# Substitutions in a minibinder against a bacterial helix-turn-helix protein

The target is a bacterial helix-turn-helix type 11 domain-containing protein.

Target sequence: MQKIFMTAKEVQDFLEVSKTTAYQLINEMNQELTKLGYRVQRGKVNRQYFIEKYCYGNEVRKEV

Starting binder sequence: GPTPSEIIDQAIEAKGQFREALEDPENGERKLRRTIRKLKRLIDAVQRHIDEARRLGDKRQLRRVQNVFKNFQKILKTFQRSLKEFIKRMAQ

Predicted starting complex, target first:
Amino acid sequence: MQKIFMTAKEVQDFLEVSKTTAYQLINEMNQELTKLGYRVQRGKVNRQYFIEKYCYGNEVRKEV
Amino acid sequence: GPTPSEIIDQAIEAKGQFREALEDPENGERKLRRTIRKLKRLIDAVQRHIDEARRLGDKRQLRRVQNVFKNFQKILKTFQRSLKEFIKRMAQ
Repeated sequence: MQKIFMTAKEVQDFLEVSKTTAYQLINEMNQELTKLGYRVQRGKVNRQYFIEKYCYGNEVRKEV
Repeated sequence: GPTPSEIIDQAIEAKGQFREALEDPENGERKLRRTIRKLKRLIDAVQRHIDEARRLGDKRQLRRVQNVFKNFQKILKTFQRSLKEFIKRMAQ
């Protein structure tokens, strides 16, 4: 996998949420990743973590 | 063939491409139709992973790729609806 992060635009587009909601979700995921010892970047989120949460997992039902 | 993670990555890219095509009055319809065809091929690839997980009895992987399939079907429905709306808008 060549990309390491999801951008805010990619999160917004994939989950079909507002820009504000996308940044809120990114911040929440990065808080969890920091607790797990992963390095984070503001405004972006680990791509594999996003894929596990929203593509393989059940969190998709919360996007509106 | 591609792994489930590679398929998902391509779907993320396709969804971004679809959104950009909605803003392209000159070439948008062609790009939207191309992206729909791409997503259909990705869904077929996910189906092959579903079949494999069933054959191997891998219940955890089966549940995971079934979720991907369901999510991609929702995306496809949205793409098809958006294409119809795009065509209607451009005809006005």

All structures and outcomes here are computed rather than measured, so real binding may differ.

## Round 1: S5D

Relative to the starting sequence, S5D is predicted to bind far better. In the binder's first helix, S5 makes only a backbone hydrogen bond to target Y56. Aspartate keeps it and adds a side-chain hydrogen bond to the same tyrosine. In helix 3, binder N67 now rests against that tyrosine too, and binder V68 gains a backbone hydrogen bond with target C55, suggesting that both helices sit more snugly. This variant becomes the parent sequence, the best design so far and the basis for further substitutions.

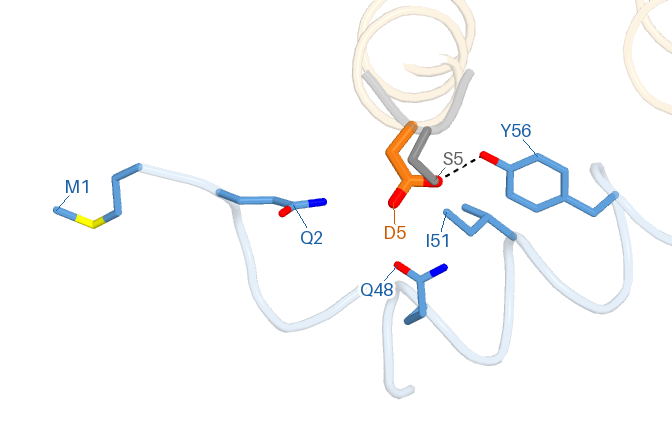
S5D near target Q48, I51 and Y56, with the old side chain in gray, the new one in orange and target residues in blue. Here and below, any dashes link polar atoms that lie close in one sampled model; only those that persist from model to model count as bonds in the text.

## Round 2: T78R

Judged against the parent sequence, T78R confers essentially no change in predicted binding. In helix 3, T78 only grazes target E16, whereas arginine lies against it and forms a salt bridge. The cost of ordering and desolvating a long, charged side chain may cancel the attraction. T78 stays.

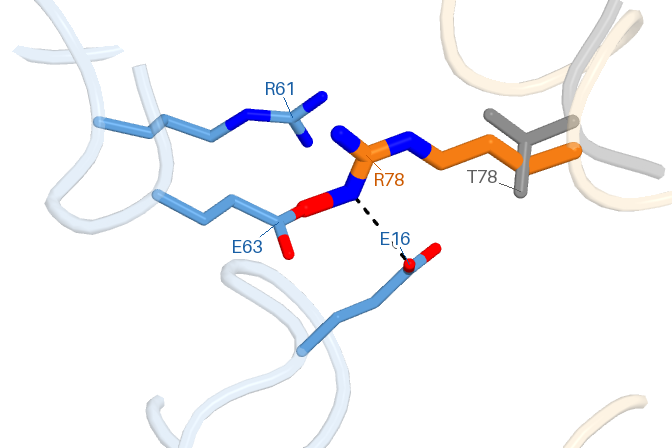
T78R with target E16, R61 and E63.

## Round 3: K15H

K15H is expected to make the binder neither tighter nor looser than the parent sequence. K15, in helix 1, touches target D13, F14 and E16, with a hydrogen bond to the F14 backbone and a salt bridge to E16. Histidine touches the same three and instead hydrogen-bonds to E16 and the D13 backbone. The exchange appears even, and it is not carried forward.

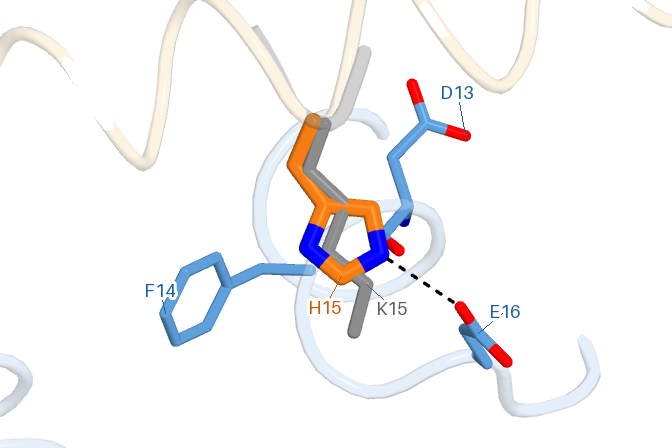
K15H beside target D13, F14 and E16.

## Round 4: V68R

The V68R variant is predicted to bind far less strongly than the parent sequence. V68 sits against the ring of target Y56 while its backbone bonds to that of target C55. With arginine, the binder cannot be placed reliably, so there are no new contacts to read. A long, charged side chain plausibly suits this close, nonpolar contact poorly. V68 stays.

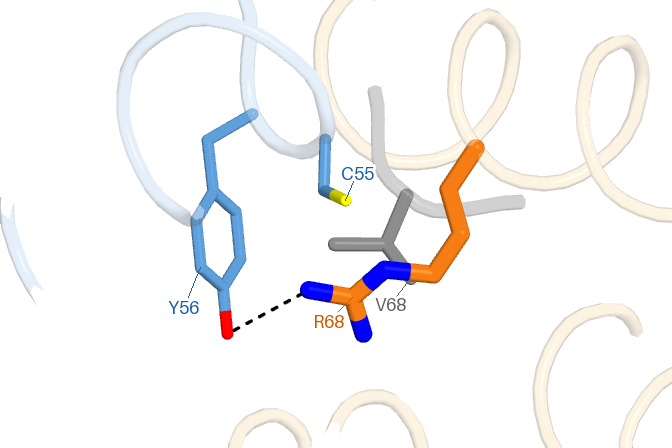
V68R with target C55 and Y56.

## Round 5: I12Y

By prediction, the I12Y variant should bind the target much less tightly than the parent sequence. I12, in helix 1, nestles against target M6, E10 and F14. The tyrosine variant has no trustworthy bound arrangement, perhaps because this largely nonpolar patch cannot accommodate a big ring with a polar tip. I12 is retained.

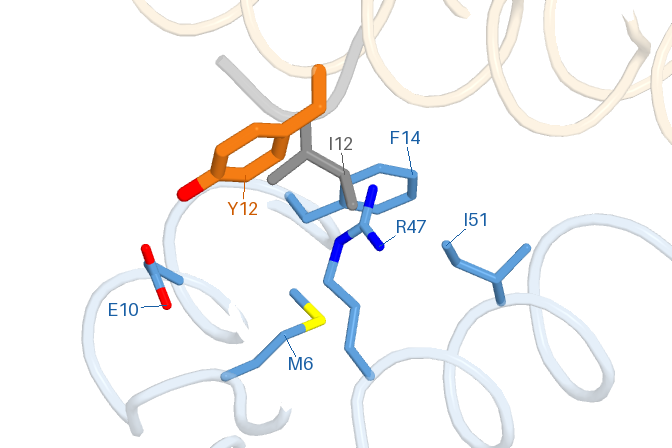
I12Y among target M6, E10, F14, R47 and I51.

## Round 6: I12M

Relative to the parent sequence, I12M is expected to bind far worse. Methionine keeps isoleucine's contacts with target M6 and F14, loses E10 and reaches F50 and I51. Those contacts alone do not explain the drop. Shape may matter here: both side chains are hydrophobic, but isoleucine is branched and compact, while methionine is long and flexible. The substitution is dropped.

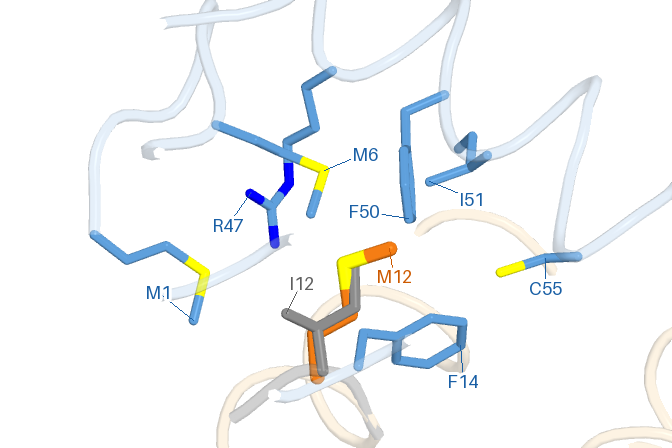
I12M among target M6, F14, F50 and I51.

## Round 7: P4Y and I12Y

Together, P4Y and I12Y are predicted to make a much looser binder than the parent sequence. Both lie in helix 1, where P4 leans on target Y56 and I12 on target M6, E10 and F14. The double variant finds no dependable placement. Since I12Y alone has the same effect, this says little about P4Y, and neither is kept.

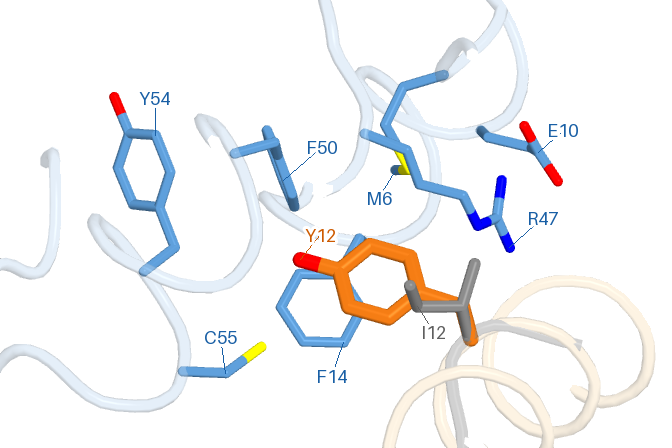
I12Y, with the variant laid onto the earlier design's pose, near target M6, E10 and F14.

## Round 8: D5V

The D5V variant is expected to bind far less strongly than the parent sequence. Valine loses both of aspartate's hydrogen bonds to target Y56 and hardly reaches it. Binder P4 also loses contact with that tyrosine, and the backbone bond between binder V68 and target C55 disappears. As in round 1, a side-chain hydrogen bond from position 5 seems to steady the surrounding interface. D5 stays.

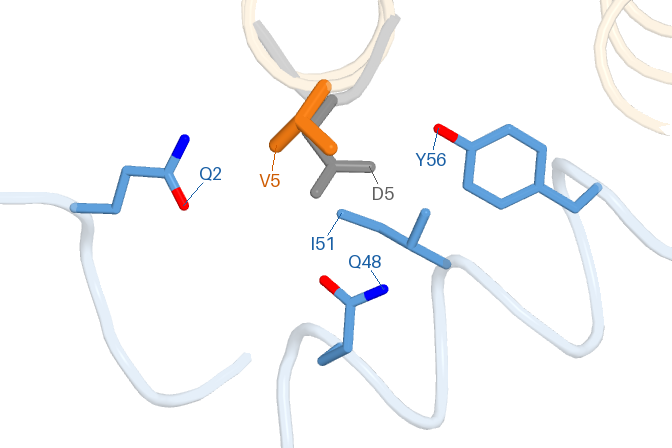
D5V with target Q2, Q48, I51 and Y56.

## Round 9: N67L

As modelled, the N67L variant should bind much less tightly than the parent sequence. N67, in helix 3, lies against target Y56 and G57 and hydrogen-bonds to the Y56 backbone. With leucine, the binder's position becomes uncertain. Leucine is similar in size, so a reasonable inference is that this stretch of target backbone prefers a polar neighbor. N67 is retained.

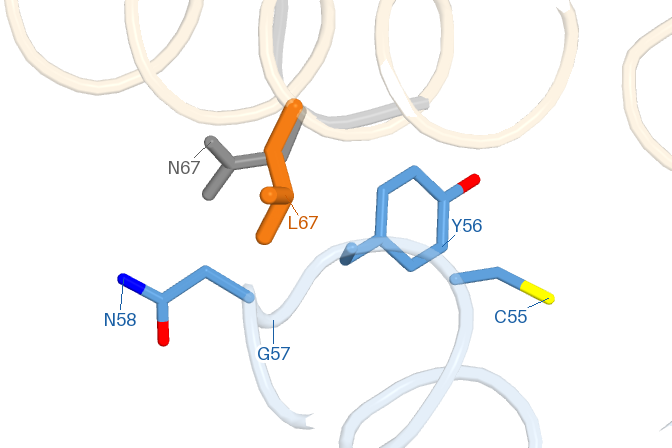
N67L, with the variant laid onto the earlier design's pose, near target C55, Y56, G57 and N58.

## Round 10: V68L

Relative to the parent sequence, V68L is predicted to bind about the same. Leucine keeps the contact with target Y56 and trades the backbone hydrogen bond with target C55 for packing against it. Read alongside V68R, this suggests that the site accepts a little extra bulk if it is nonpolar. The parent sequence keeps valine.

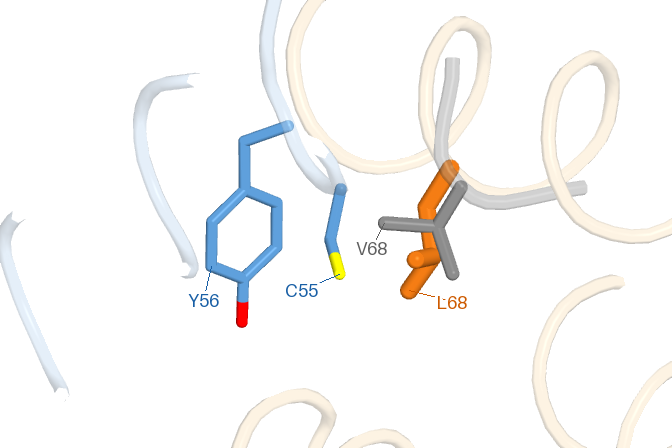
V68L beside target C55 and Y56.

## Round 11: R64F and N71F

Judged against the parent sequence, R64F with N71F confers greatly diminished predicted binding. In helix 3, R64 forms a salt bridge with target E52 and rests on target Y56, while N71 hydrogen-bonds to the backbone of target Y54, C55 and G57. Phenylalanine side chains can make none of these polar links, and no reliable complex emerges. This round alone cannot divide the loss between the substitutions, and both are dropped.

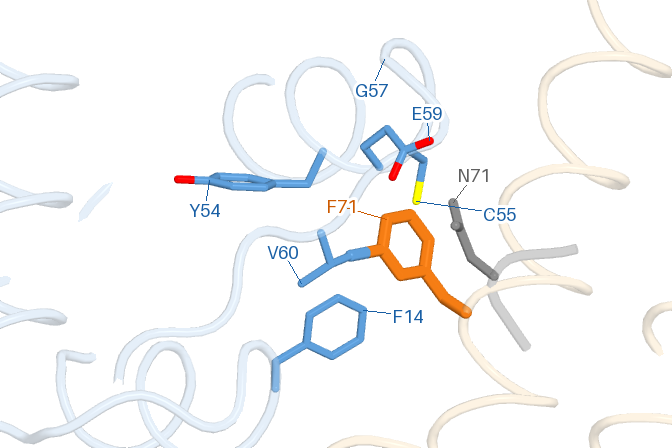
N71F from the double variant, with target F14, Y54, C55 and G57.

## Round 12: N71F

N71F alone is expected to make a looser binder than the parent sequence. The ring settles against target F14 and C55, and binder V68 gains packing on that cysteine, but asparagine's hydrogen bonds to the target backbone are gone. The added packing apparently cannot replace them, so N71 stays. The loss is milder than in round 11, implying that R64F adds harm in that pairing.

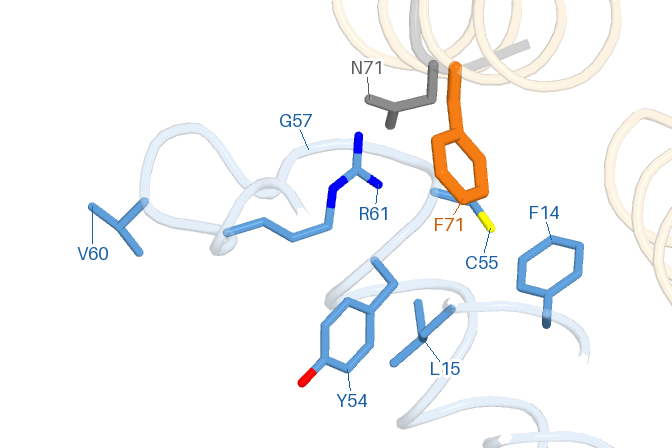
N71F near target F14, Y54, C55 and G57.

## Round 13: K15A

The K15A variant is predicted to bind more strongly than the parent sequence. Alanine still touches target D13 and F14 but gives up the hydrogen bond to the F14 backbone and the salt bridge to target E16. Meanwhile, binder T78 comes to rest against that glutamate. The contacts do not fully explain the gain, though a side chain smaller than lysine or histidine may let the surfaces approach more closely. K15A joins S5D in the parent sequence.

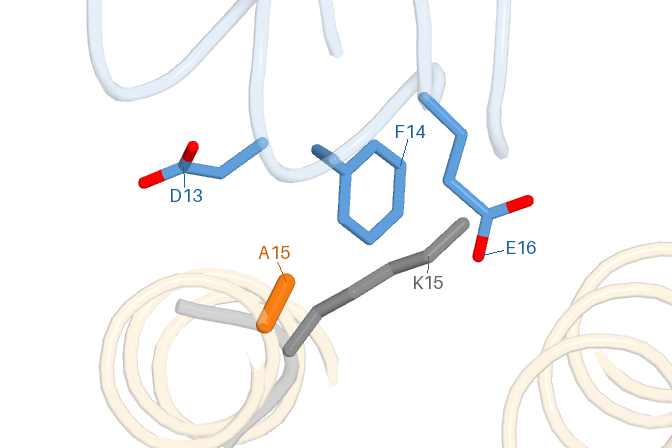
K15A with target D13, F14 and E16.

## Round 14: R19P and F79V

The variant with R19P and F79V should, by prediction, bind less tightly than the parent sequence. In helix 1, P19 touches target D13 as arginine does, but binder A15 loses its contact there. In helix 3, F79 brushes target E16, whereas valine makes no lasting contact. Proline can distort a helix and valine removes considerable bulk, so either could be responsible. Neither is kept.

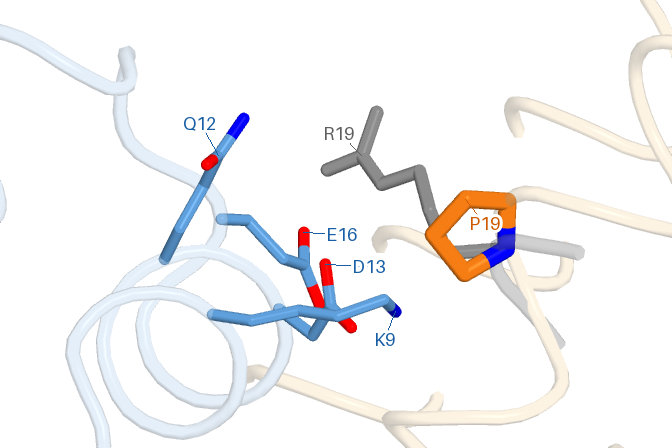
R19P near target K9, Q12, D13 and E16.

## Round 15: R19K and T78S

Relative to the parent sequence, R19K with T78S is predicted to bind better. R19 touches only target D13, while lysine also reaches target E16 and forms a salt bridge with it. Serine keeps threonine's hydrogen bond to that glutamate without packing against it, and binder F79 now supplies such packing. The three side chains may fit around target E16 more comfortably, though neither substitution can be credited alone. Both enter the parent sequence.

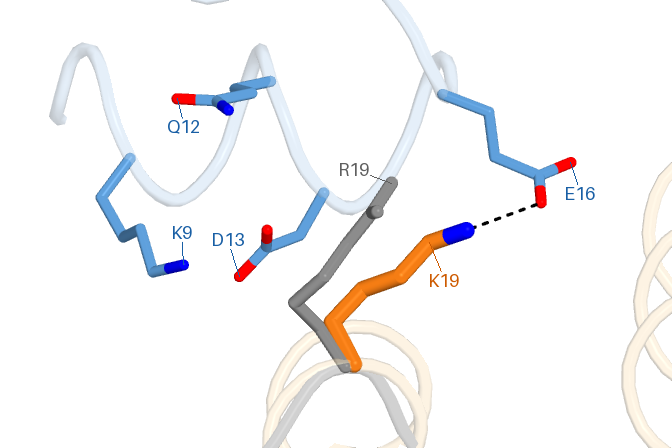
R19K with target K9, Q12, D13 and E16.

## Round 16: D9N

Judged against the parent sequence, D9N confers no appreciable change in computed binding. The salt bridge from D9, in helix 1, to target R47 becomes a hydrogen bond, and binder F79 loses its packing on target E16. A neutral polar partner seems sufficient for the target arginine. D9 stays.

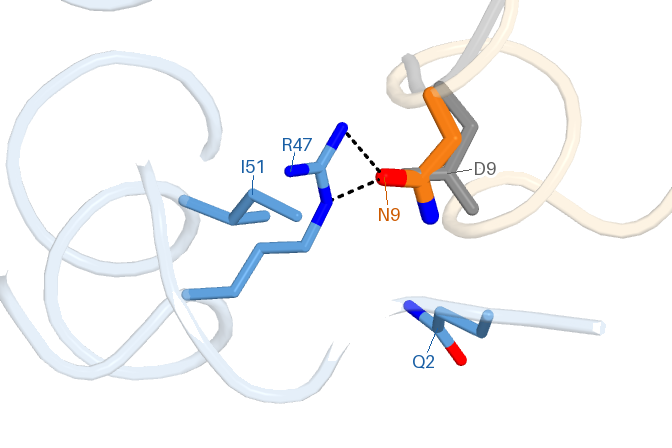
D9N beside target Q2, R47 and I51.

## Round 17: N67D and K70H

N67D and K70H together are expected to leave the binder neither tighter nor looser than the parent sequence. Aspartate loses asparagine's hydrogen bond to the backbone of target Y56 but lies against target Y56 and G57. Position 70, also in helix 3, makes no consistent target contact as either residue. Compared with N67L, this hints that polarity at 67 matters more than that particular bond, although N67D is not tested alone. Neither is carried forward.

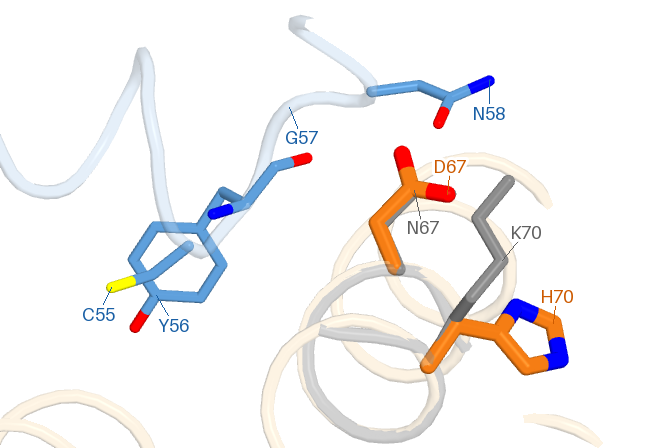
N67D and K70H with target C55, Y56, G57 and N58.

## Round 18: D5E

The D5E variant is predicted to bind about as strongly as the parent sequence. Glutamate loses the backbone hydrogen bond to target Y56 but preserves the side-chain one. Its longer reach adds a hydrogen bond to target Q48 while bringing its negative charge near target E52. These effects may offset one another, and D5 stays.

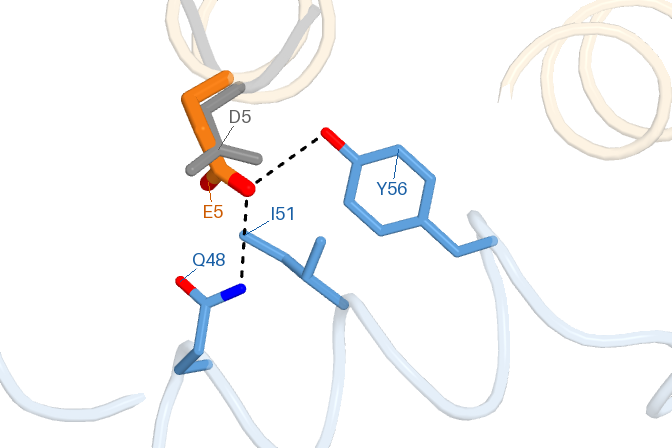
D5E near target Q48, I51 and Y56.

## The design with S5D, K15A, R19K and T78S

The best design overall comes from round 15 and is predicted to bind far better than the start, with a confidently modelled interface.

Final binder sequence: GPTPDEIIDQAIEAAGQFKEALEDPENGERKLRRTIRKLKRLIDAVQRHIDEARRLGDKRQLRRVQNVFKNFQKILKSFQRSLKEFIKRMAQ

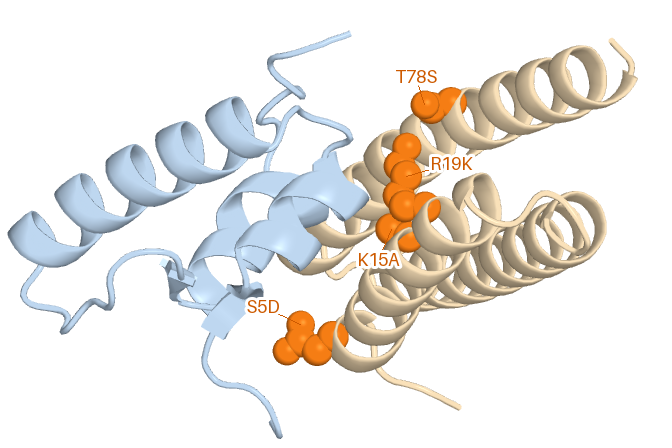
The whole final complex, with the target in pale blue, the binder in pale orange and the side chains changed by S5D, K15A, R19K and T78S as orange spheres.

## What this target wants from a binder

The predictions favor a binder whose first and third helices close around target C55 and Y56. Binder position 5 does best with a side chain that hydrogen-bonds to the tyrosine, either aspartate or glutamate, and position 68 with valine or leucine. Facing the nearby target backbone, they favor a polar residue at 67 and asparagine at 71, with binder R64 pairing with target E52.

The nonpolar surface of target M6, F14 and I51 is best met by isoleucine at binder position 12, among the residues tried. Binder P4, I8 and I75 add packing, although none is varied alone. Binder position 9 can meet target R47 with aspartate or asparagine. Around target D13 and E16, the predictions favor a small alanine at binder position 15 and the pairing of K19 with S78.

The binder substitutions they disfavor are tyrosine or methionine at 12, arginine at 68, nonpolar replacements at 5, 67 and 71, and R19P combined with F79V. They also caution against judging a substitution by its salt bridges alone: adding one at position 78 leaves predicted binding about the same, while K15A removes one and improves it.